The target is a ferredoxin from Pseudomonadaceae, one of a family of small electron-transfer proteins. Its site combines a loop rich in glycine and hydrophobic residues with a largely charged helix.

Target sequence: MATERVEVILDTQKCQGYGLCLGADDVFELDAAANIAHLKQRFVDIARKGEFEQLVRDCPAAAISLRVVQE

The binder is an antibody Fv that starts as: VH: QVQLQESGPGLVKPSETLSLTCTVSGFSVSKGVWHWVRQAPGKGLEWLGVILISGIAFYNTPFTSRLTISVDTSKNQFSLKLSSVTAADTAVYYCARFRAAALLHWGQGTLVTVSS VL: EIVLTQSPDFQSVTPKEKVTITCRASQSVYSLLHWYQQKPDQSPKLLIKHASTLESGIPSRFSGSGSGTDFTLTINSLEAEDAATYYCQQSNTRPLTFGQGTKLEIK

This is the structural model for those sequences.
């Protein structure tokens, strides 16, 4: 029984704190003092893959990547 | 509950600057992605732009020279200024919160009329 | 800029009938296509997000389908309160764009 999920990978060394990802505020939060985004959760339902693929394409610093995983 | 409310003058003279504020309640403006949309009377919806908490904004192409969107975290507000207005800028102006790739929460809208 | 073209522009419909509205994008928006309902003198209200996900509190008679460039909003059994203008909207690419709208009236 394989349940597919999407792992969200945030490279904090590339992060510029733009705030685009706050559209997914259940997954991302912004540390205003450090101007760096943090993950609130690492995995999301496969049904949201398209939402996060858009975030990957839209990120100016290329700080977000995704991996489909089996659990 | 997240609530958005537009405020500002309903009448603006041609060539002057249209200025609106969206007040956010029940949610911190610093944690969201905030948009402005307008609708001319009897017409469709037109996206104006988005403001990010970083202060970076993106504007629809026709407005890049006239439009400024900004955020004021101390008042939990974000704002729109549109300079050099004409009658073509008469519209209902909406503020909205972008979440999960959609415009989820909308203000009630405020009509701004550009007239002499 | 991605142009969204809705069809029809206007439709007069009988209660309890099935209504279908289409939205065609000028290039792929993947599944990042959303549907809004707007009643006279009201703000738009999100009905369907991500092509097919029903927003919380929206009646199950509304459904959406499609991906890429061709999308459909369906009202399975029209109610009188569904008389409104419906807009599709894409969020794949800035600027965000809306379809021109489809106005539904009750016969």

Binder residues are marked heavy or light and numbered sequentially along each chain, not by an antibody scheme. Unmarked residues belong to the target. All structures and outcomes are computed predictions, with no experimental confirmation.

At the start, heavy CDR2 lies against Y18 to L20, and heavy CDR3 meets G23 and D25. The light chain faces the helix bearing E51, Q54, R57 and D58. Each variant is compared with the parent sequence, the best design so far.

## Heavy L52->V

For heavy L52->V, predicted binding improves. The smaller CDR2 side chain still rests on Y18, G19 and L20, while heavy V33 and heavy F58 now reach L20 too. Valine may let its neighbors settle closer, although light N92 loses a backbone hydrogen bond to Q54. This variant becomes the parent sequence.

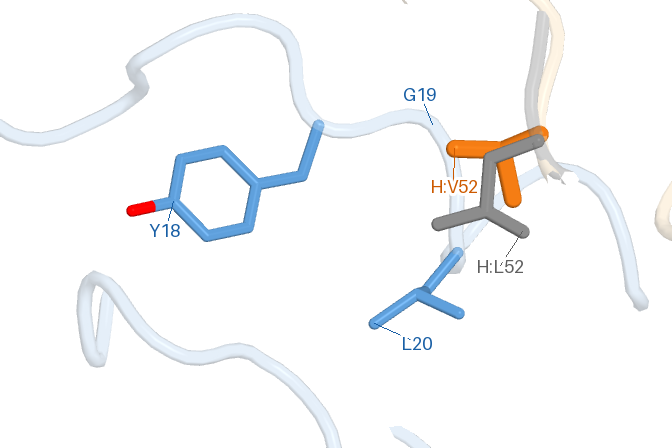
Heavy L52->V beside Y18, G19 and L20, with the old side chain gray, the new one orange and target residues blue. The close-ups each come from a single predicted structure, whose polar contacts are dashed; the discussion ignores those that don't recur across predictions.

## Heavy S54->N + heavy A100->H

The model says heavy S54->N + heavy A100->H strengthens the interface. In CDR3, histidine keeps the backbone hydrogen bond to G23 and adds bonds to R48 and E51, which alanine's methyl group cannot make. In CDR2, asparagine bonds to the backbone of G17 instead of Y18. Either mutation could be responsible, and both carry forward.

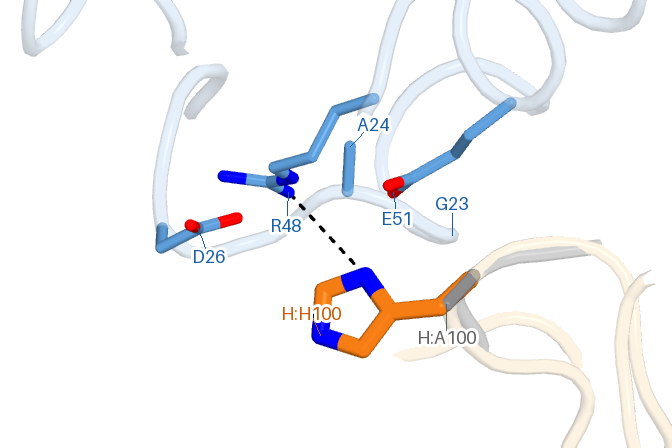
Heavy A100->H with G23, R48 and E51.

## Heavy I53->V + light Y30->S

Heavy I53->V + light Y30->S is predicted to be roughly binding-neutral. Heavy position 53 only grazes target L30 with either side chain. Serine in light CDR1 gives up tyrosine's contact with R57, but the light N92 backbone gains a hydrogen bond there, perhaps compensating. The parent sequence stays.

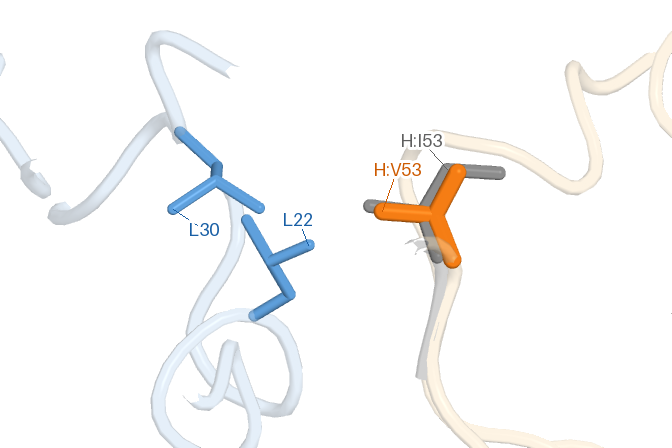
Heavy I53->V near target L22 and L30.

## Heavy H100->S + light N92->S

With heavy H100->S + light N92->S, predicted binding worsens sharply. The model cannot place the antibody reliably, so the new contacts are unknown. Serine may be too short to reach R48 and E51 from heavy CDR3, or R57 from light CDR3. Neither mutation is kept.

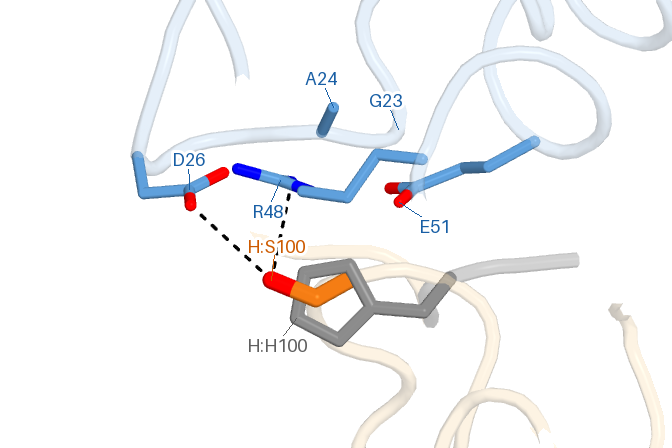
Heavy H100->S with G23, R48 and E51.

## Heavy R97->Y + light L32->W

The model says heavy R97->Y + light L32->W greatly weakens the interface. No dependable arrangement of the complex emerges. Tyrosine cannot reproduce arginine's salt bridge to D25, and tryptophan may crowd the helix where leucine meets Q54. These effects cannot be separated, and both mutations are dropped.

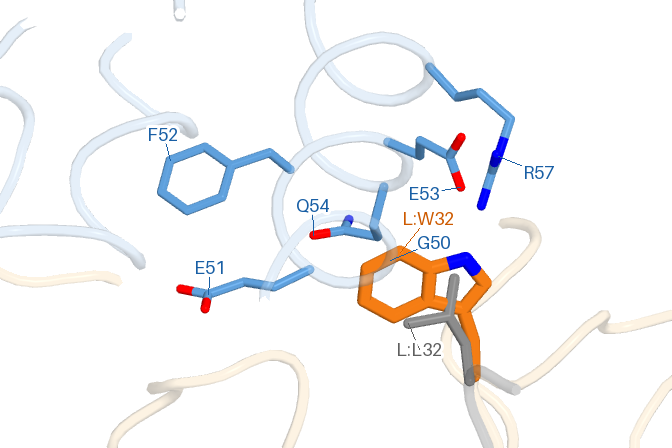
Light L32->W, overlaid on the parent's pose, near G50, Q54 and R57.

## Heavy S30->Y

Heavy S30->Y is about neutral for predicted binding. Serine in CDR1 only brushes L22, whereas tyrosine lies against target L30 and A32 and bonds to the A32 backbone. Heavy V52 meanwhile loses contact with G19, possibly offsetting the gain at the rim. The parent sequence is unchanged.

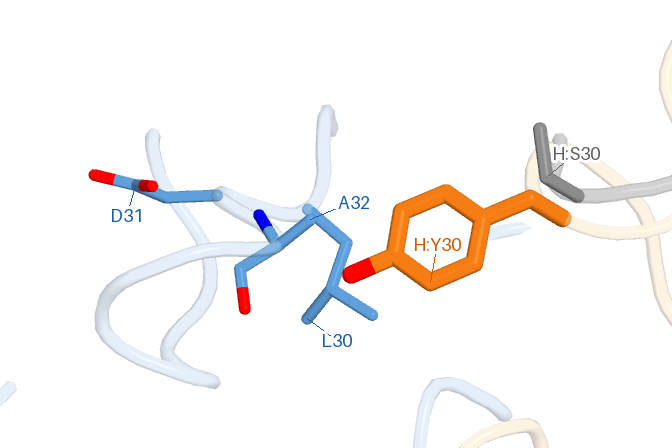
Heavy S30->Y beside target L30, D31 and A32.

## Heavy V33->W + heavy V52->N

For heavy V33->W + heavy V52->N, computed binding falls steeply. The antibody's placement becomes uncertain. In the parent sequence, these valines together cover Y18, G19, L20 and L22. Tryptophan may be too bulky for this snug hydrophobic patch, asparagine too polar, or both. The valines stay.

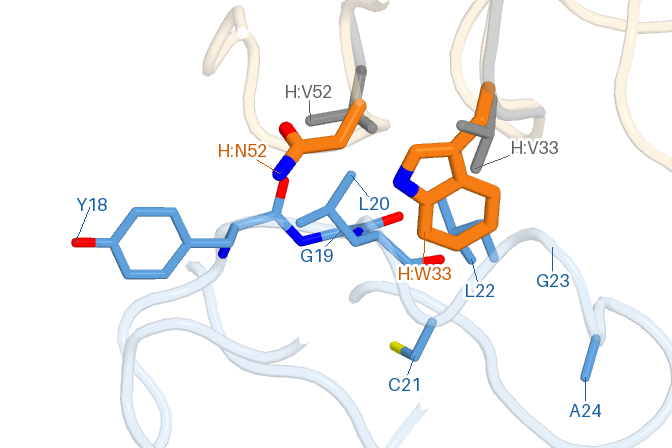
Heavy V33->W + heavy V52->N, overlaid on the parent's pose, against Y18 through A24.

## Heavy N54->T

The model says heavy N54->T weakens the interface. Threonine bonds to the backbone of Y18 instead of G17 and no longer nestles against Y18. Heavy F58 also loses Y18 and P60, suggesting that the shorter, branched side chain changes how CDR2 sits. Asparagine is retained.

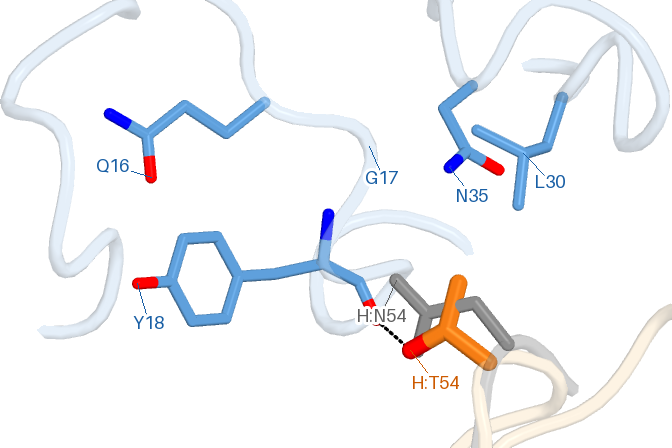
Heavy N54->T near Q16, G17 and Y18.

## Heavy G32->K + heavy H100->N

Heavy G32->K + heavy H100->N is a predicted loss for binding. Lysine in CDR1 adds a salt bridge to D25, and heavy R99 gains one to D26. Asparagine keeps histidine's contacts with G23 and E51 but lacks its bond to R48. That loss, or the cost of replacing a flexible glycine, may outweigh the new charge pairs. The variant is set aside.

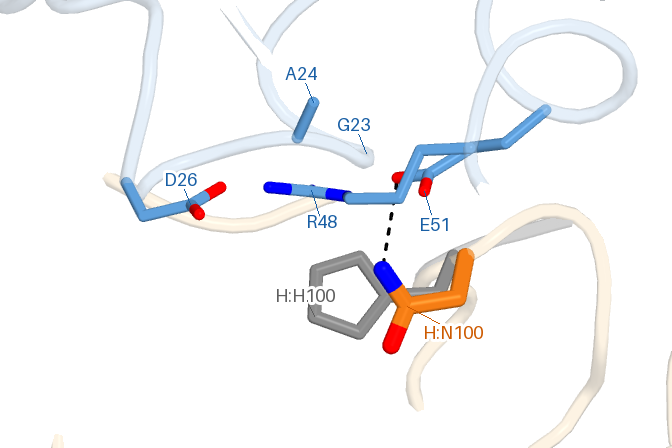
Heavy H100->N with G23, R48 and E51.

## Heavy I53->V + light S91->Y

With heavy I53->V + light S91->Y, predicted binding improves. Serine in light CDR3 scarcely reaches Q54, while tyrosine leans on D58, hydrogen-bonds to it, and bonds to Q54 through its backbone. Heavy V53 remains marginal to the interface. The contacts point toward the tyrosine, though no variant tests it alone. Both mutations enter the parent sequence.

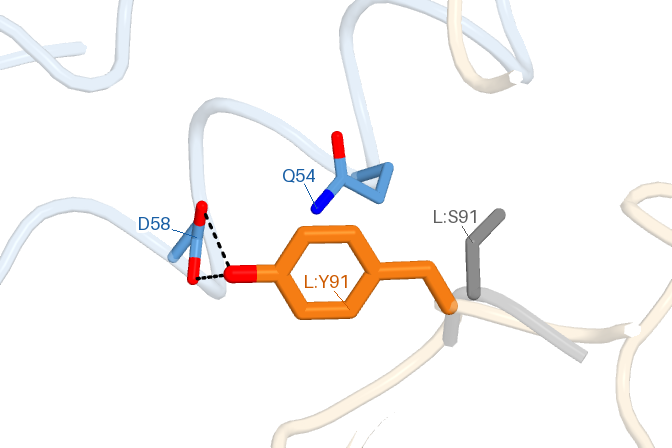
Light S91->Y beside Q54 and D58.

## Heavy I56->R + light N92->D

The model says heavy I56->R + light N92->D weakens the interface severely. Arginine in CDR2 still contacts Y18 and bonds to the Q16 backbone, but heavy N54 loses its contact with Y18. Aspartate trades asparagine's hydrogen bonds to R57 for packing and a salt bridge, and its own effect is unclear. Neither mutation carries forward.

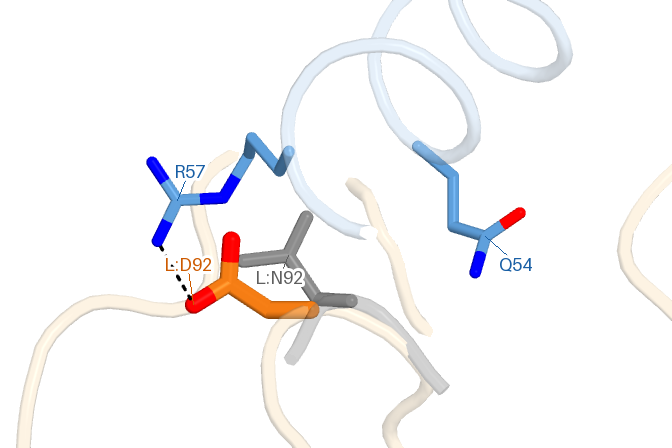
Light N92->D with Q54 and R57.

## Heavy V52->L + light Y91->K

Heavy V52->L + light Y91->K is a large predicted loss for binding. The modelled complex is too uncertain for contacts to be read. Leucine reverses the earlier favorable trimming beside L20. Lysine could in principle pair with D58, but lacks the ring that may help tyrosine fit there. The parent sequence stands.

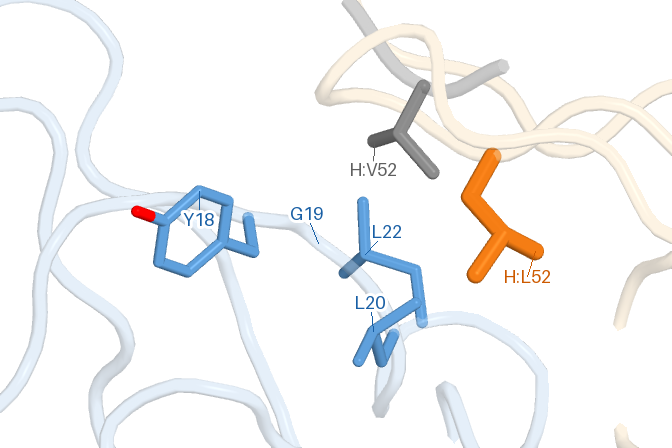
Heavy V52->L near Y18, G19, L20 and L22.

## Heavy I56->R + light L96->S

For heavy I56->R + light L96->S, predicted binding is much worse. Arginine lies against Y18 as isoleucine does, and light position 96 in CDR3 makes no consistent target contact before or after. The contacts do not explain the result. The variant is discarded.

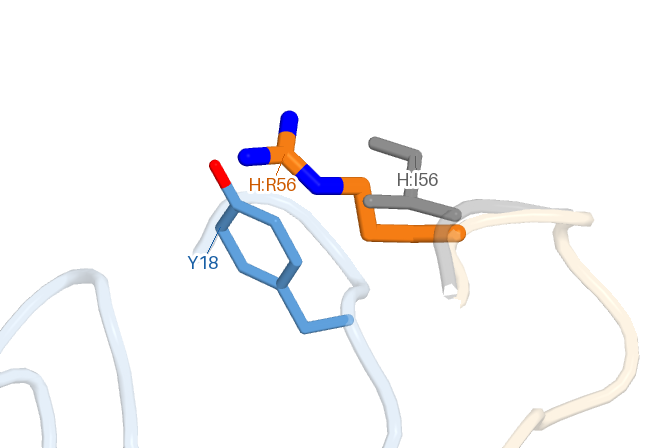
Heavy I56->R beside Y18.

## Heavy N54->T + light R94->Q

The model says heavy N54->T + light R94->Q weakens the interface drastically. Threonine keeps the G17 bond here but loses contact with Y18. Glutamine in light CDR3 forfeits arginine's salt bridge and hydrogen bond to D58. Threonine alone costs less on an earlier parent sequence, so the missing charge probably contributes. Both are dropped.

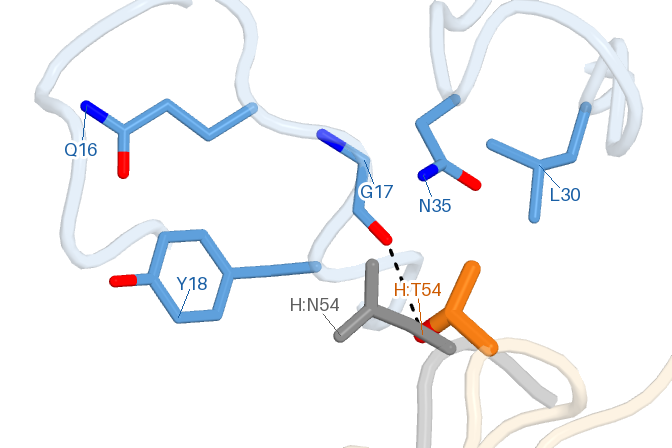
Heavy N54->T with G17, Y18 and N35.

## Heavy I56->R

Heavy I56->R alone is a large loss for predicted binding. Arginine adds hydrogen bonds to the Q16 and G17 backbone and still touches Y18, while heavy N54 loses its hold on G17 and Y18. All variants with this arginine fare badly despite differing contacts, suggesting that a long, charged side chain suits this spot poorly. Isoleucine stays.

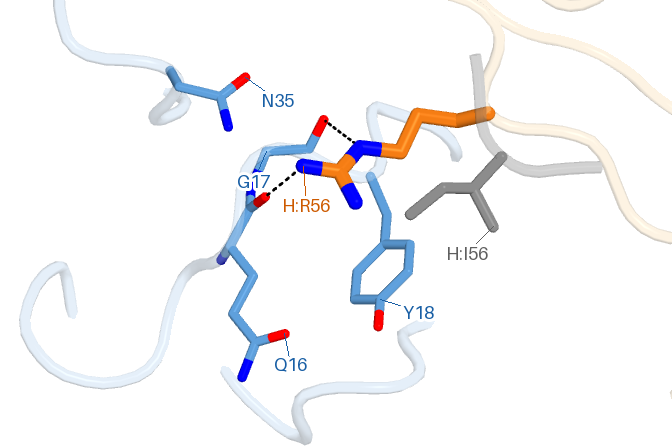
Heavy I56->R near Q16, G17 and Y18.

## Heavy S30->L + light L32->Y

With heavy S30->L + light L32->Y, predicted binding worsens. Heavy position 30 still only skims L22. In light CDR1, tyrosine meets E53 and R57 instead of leucine's G50 and Q54. Elsewhere, new contacts form with Q54, but heavy V50 loses L20, heavy F98 loses G23 and heavy H100 loses R48. The larger ring may shift the antibody. Neither mutation is kept.

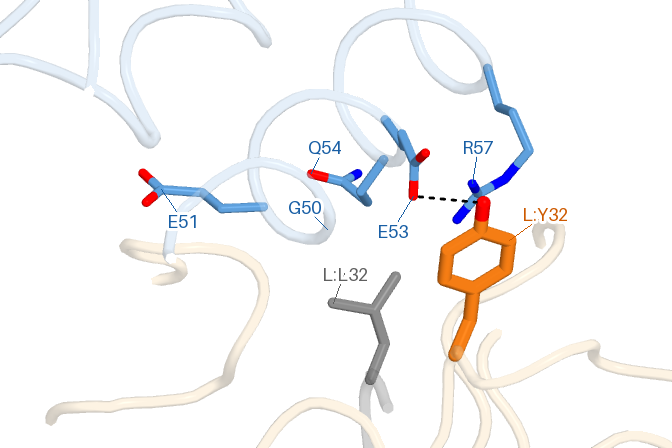
Light L32->Y with G50, E53, Q54 and R57.

## The final design

The best design carries heavy L52->V + heavy I53->V + heavy S54->N + heavy A100->H + light S91->Y. Its predicted binding is far better than the starting design's, with moderate confidence in the modelled interface.

Final sequence: VH: QVQLQESGPGLVKPSETLSLTCTVSGFSVSKGVWHWVRQAPGKGLEWLGVIVVNGIAFYNTPFTSRLTISVDTSKNQFSLKLSSVTAADTAVYYCARFRHAALLHWGQGTLVTVSS VL: EIVLTQSPDFQSVTPKEKVTITCRASQSVYSLLHWYQQKPDQSPKLLIKHASTLESGIPSRFSGSGSGTDFTLTINSLEAEDAATYYCQQYNTRPLTFGQGTKLEIK

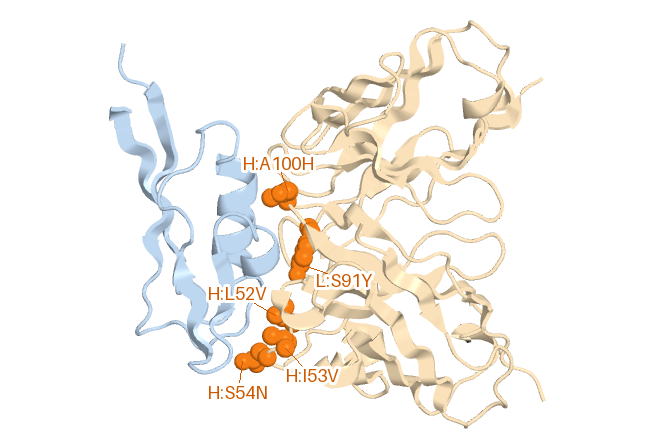
The whole final complex, with the target pale blue, the binder pale orange and side chains that differ from the start as orange spheres.

Over Y18 to L22, the predictions favor compact hydrophobic side chains at heavy V33, heavy V52 and heavy I56, supported by heavy V50 and heavy F58, with heavy N54 bonding to the G17 backbone. The charged surface calls for complementary partners: heavy R97 and heavy R99 for D25, heavy H100 for R48 and E51, light N92 for R57, and light Y91 and light R94 for D58.

The predictions argue most directly against arginine at heavy 56, threonine at heavy 54 and leucine at heavy 52. Paired mutations also caution against large aromatics at heavy 33 or light 32, smaller residues at heavy 100, and removing the arginines at heavy 97 or light 94. Extra salt bridges or rim contacts bring no predicted gain in these variants, where they come with the loss of existing contacts.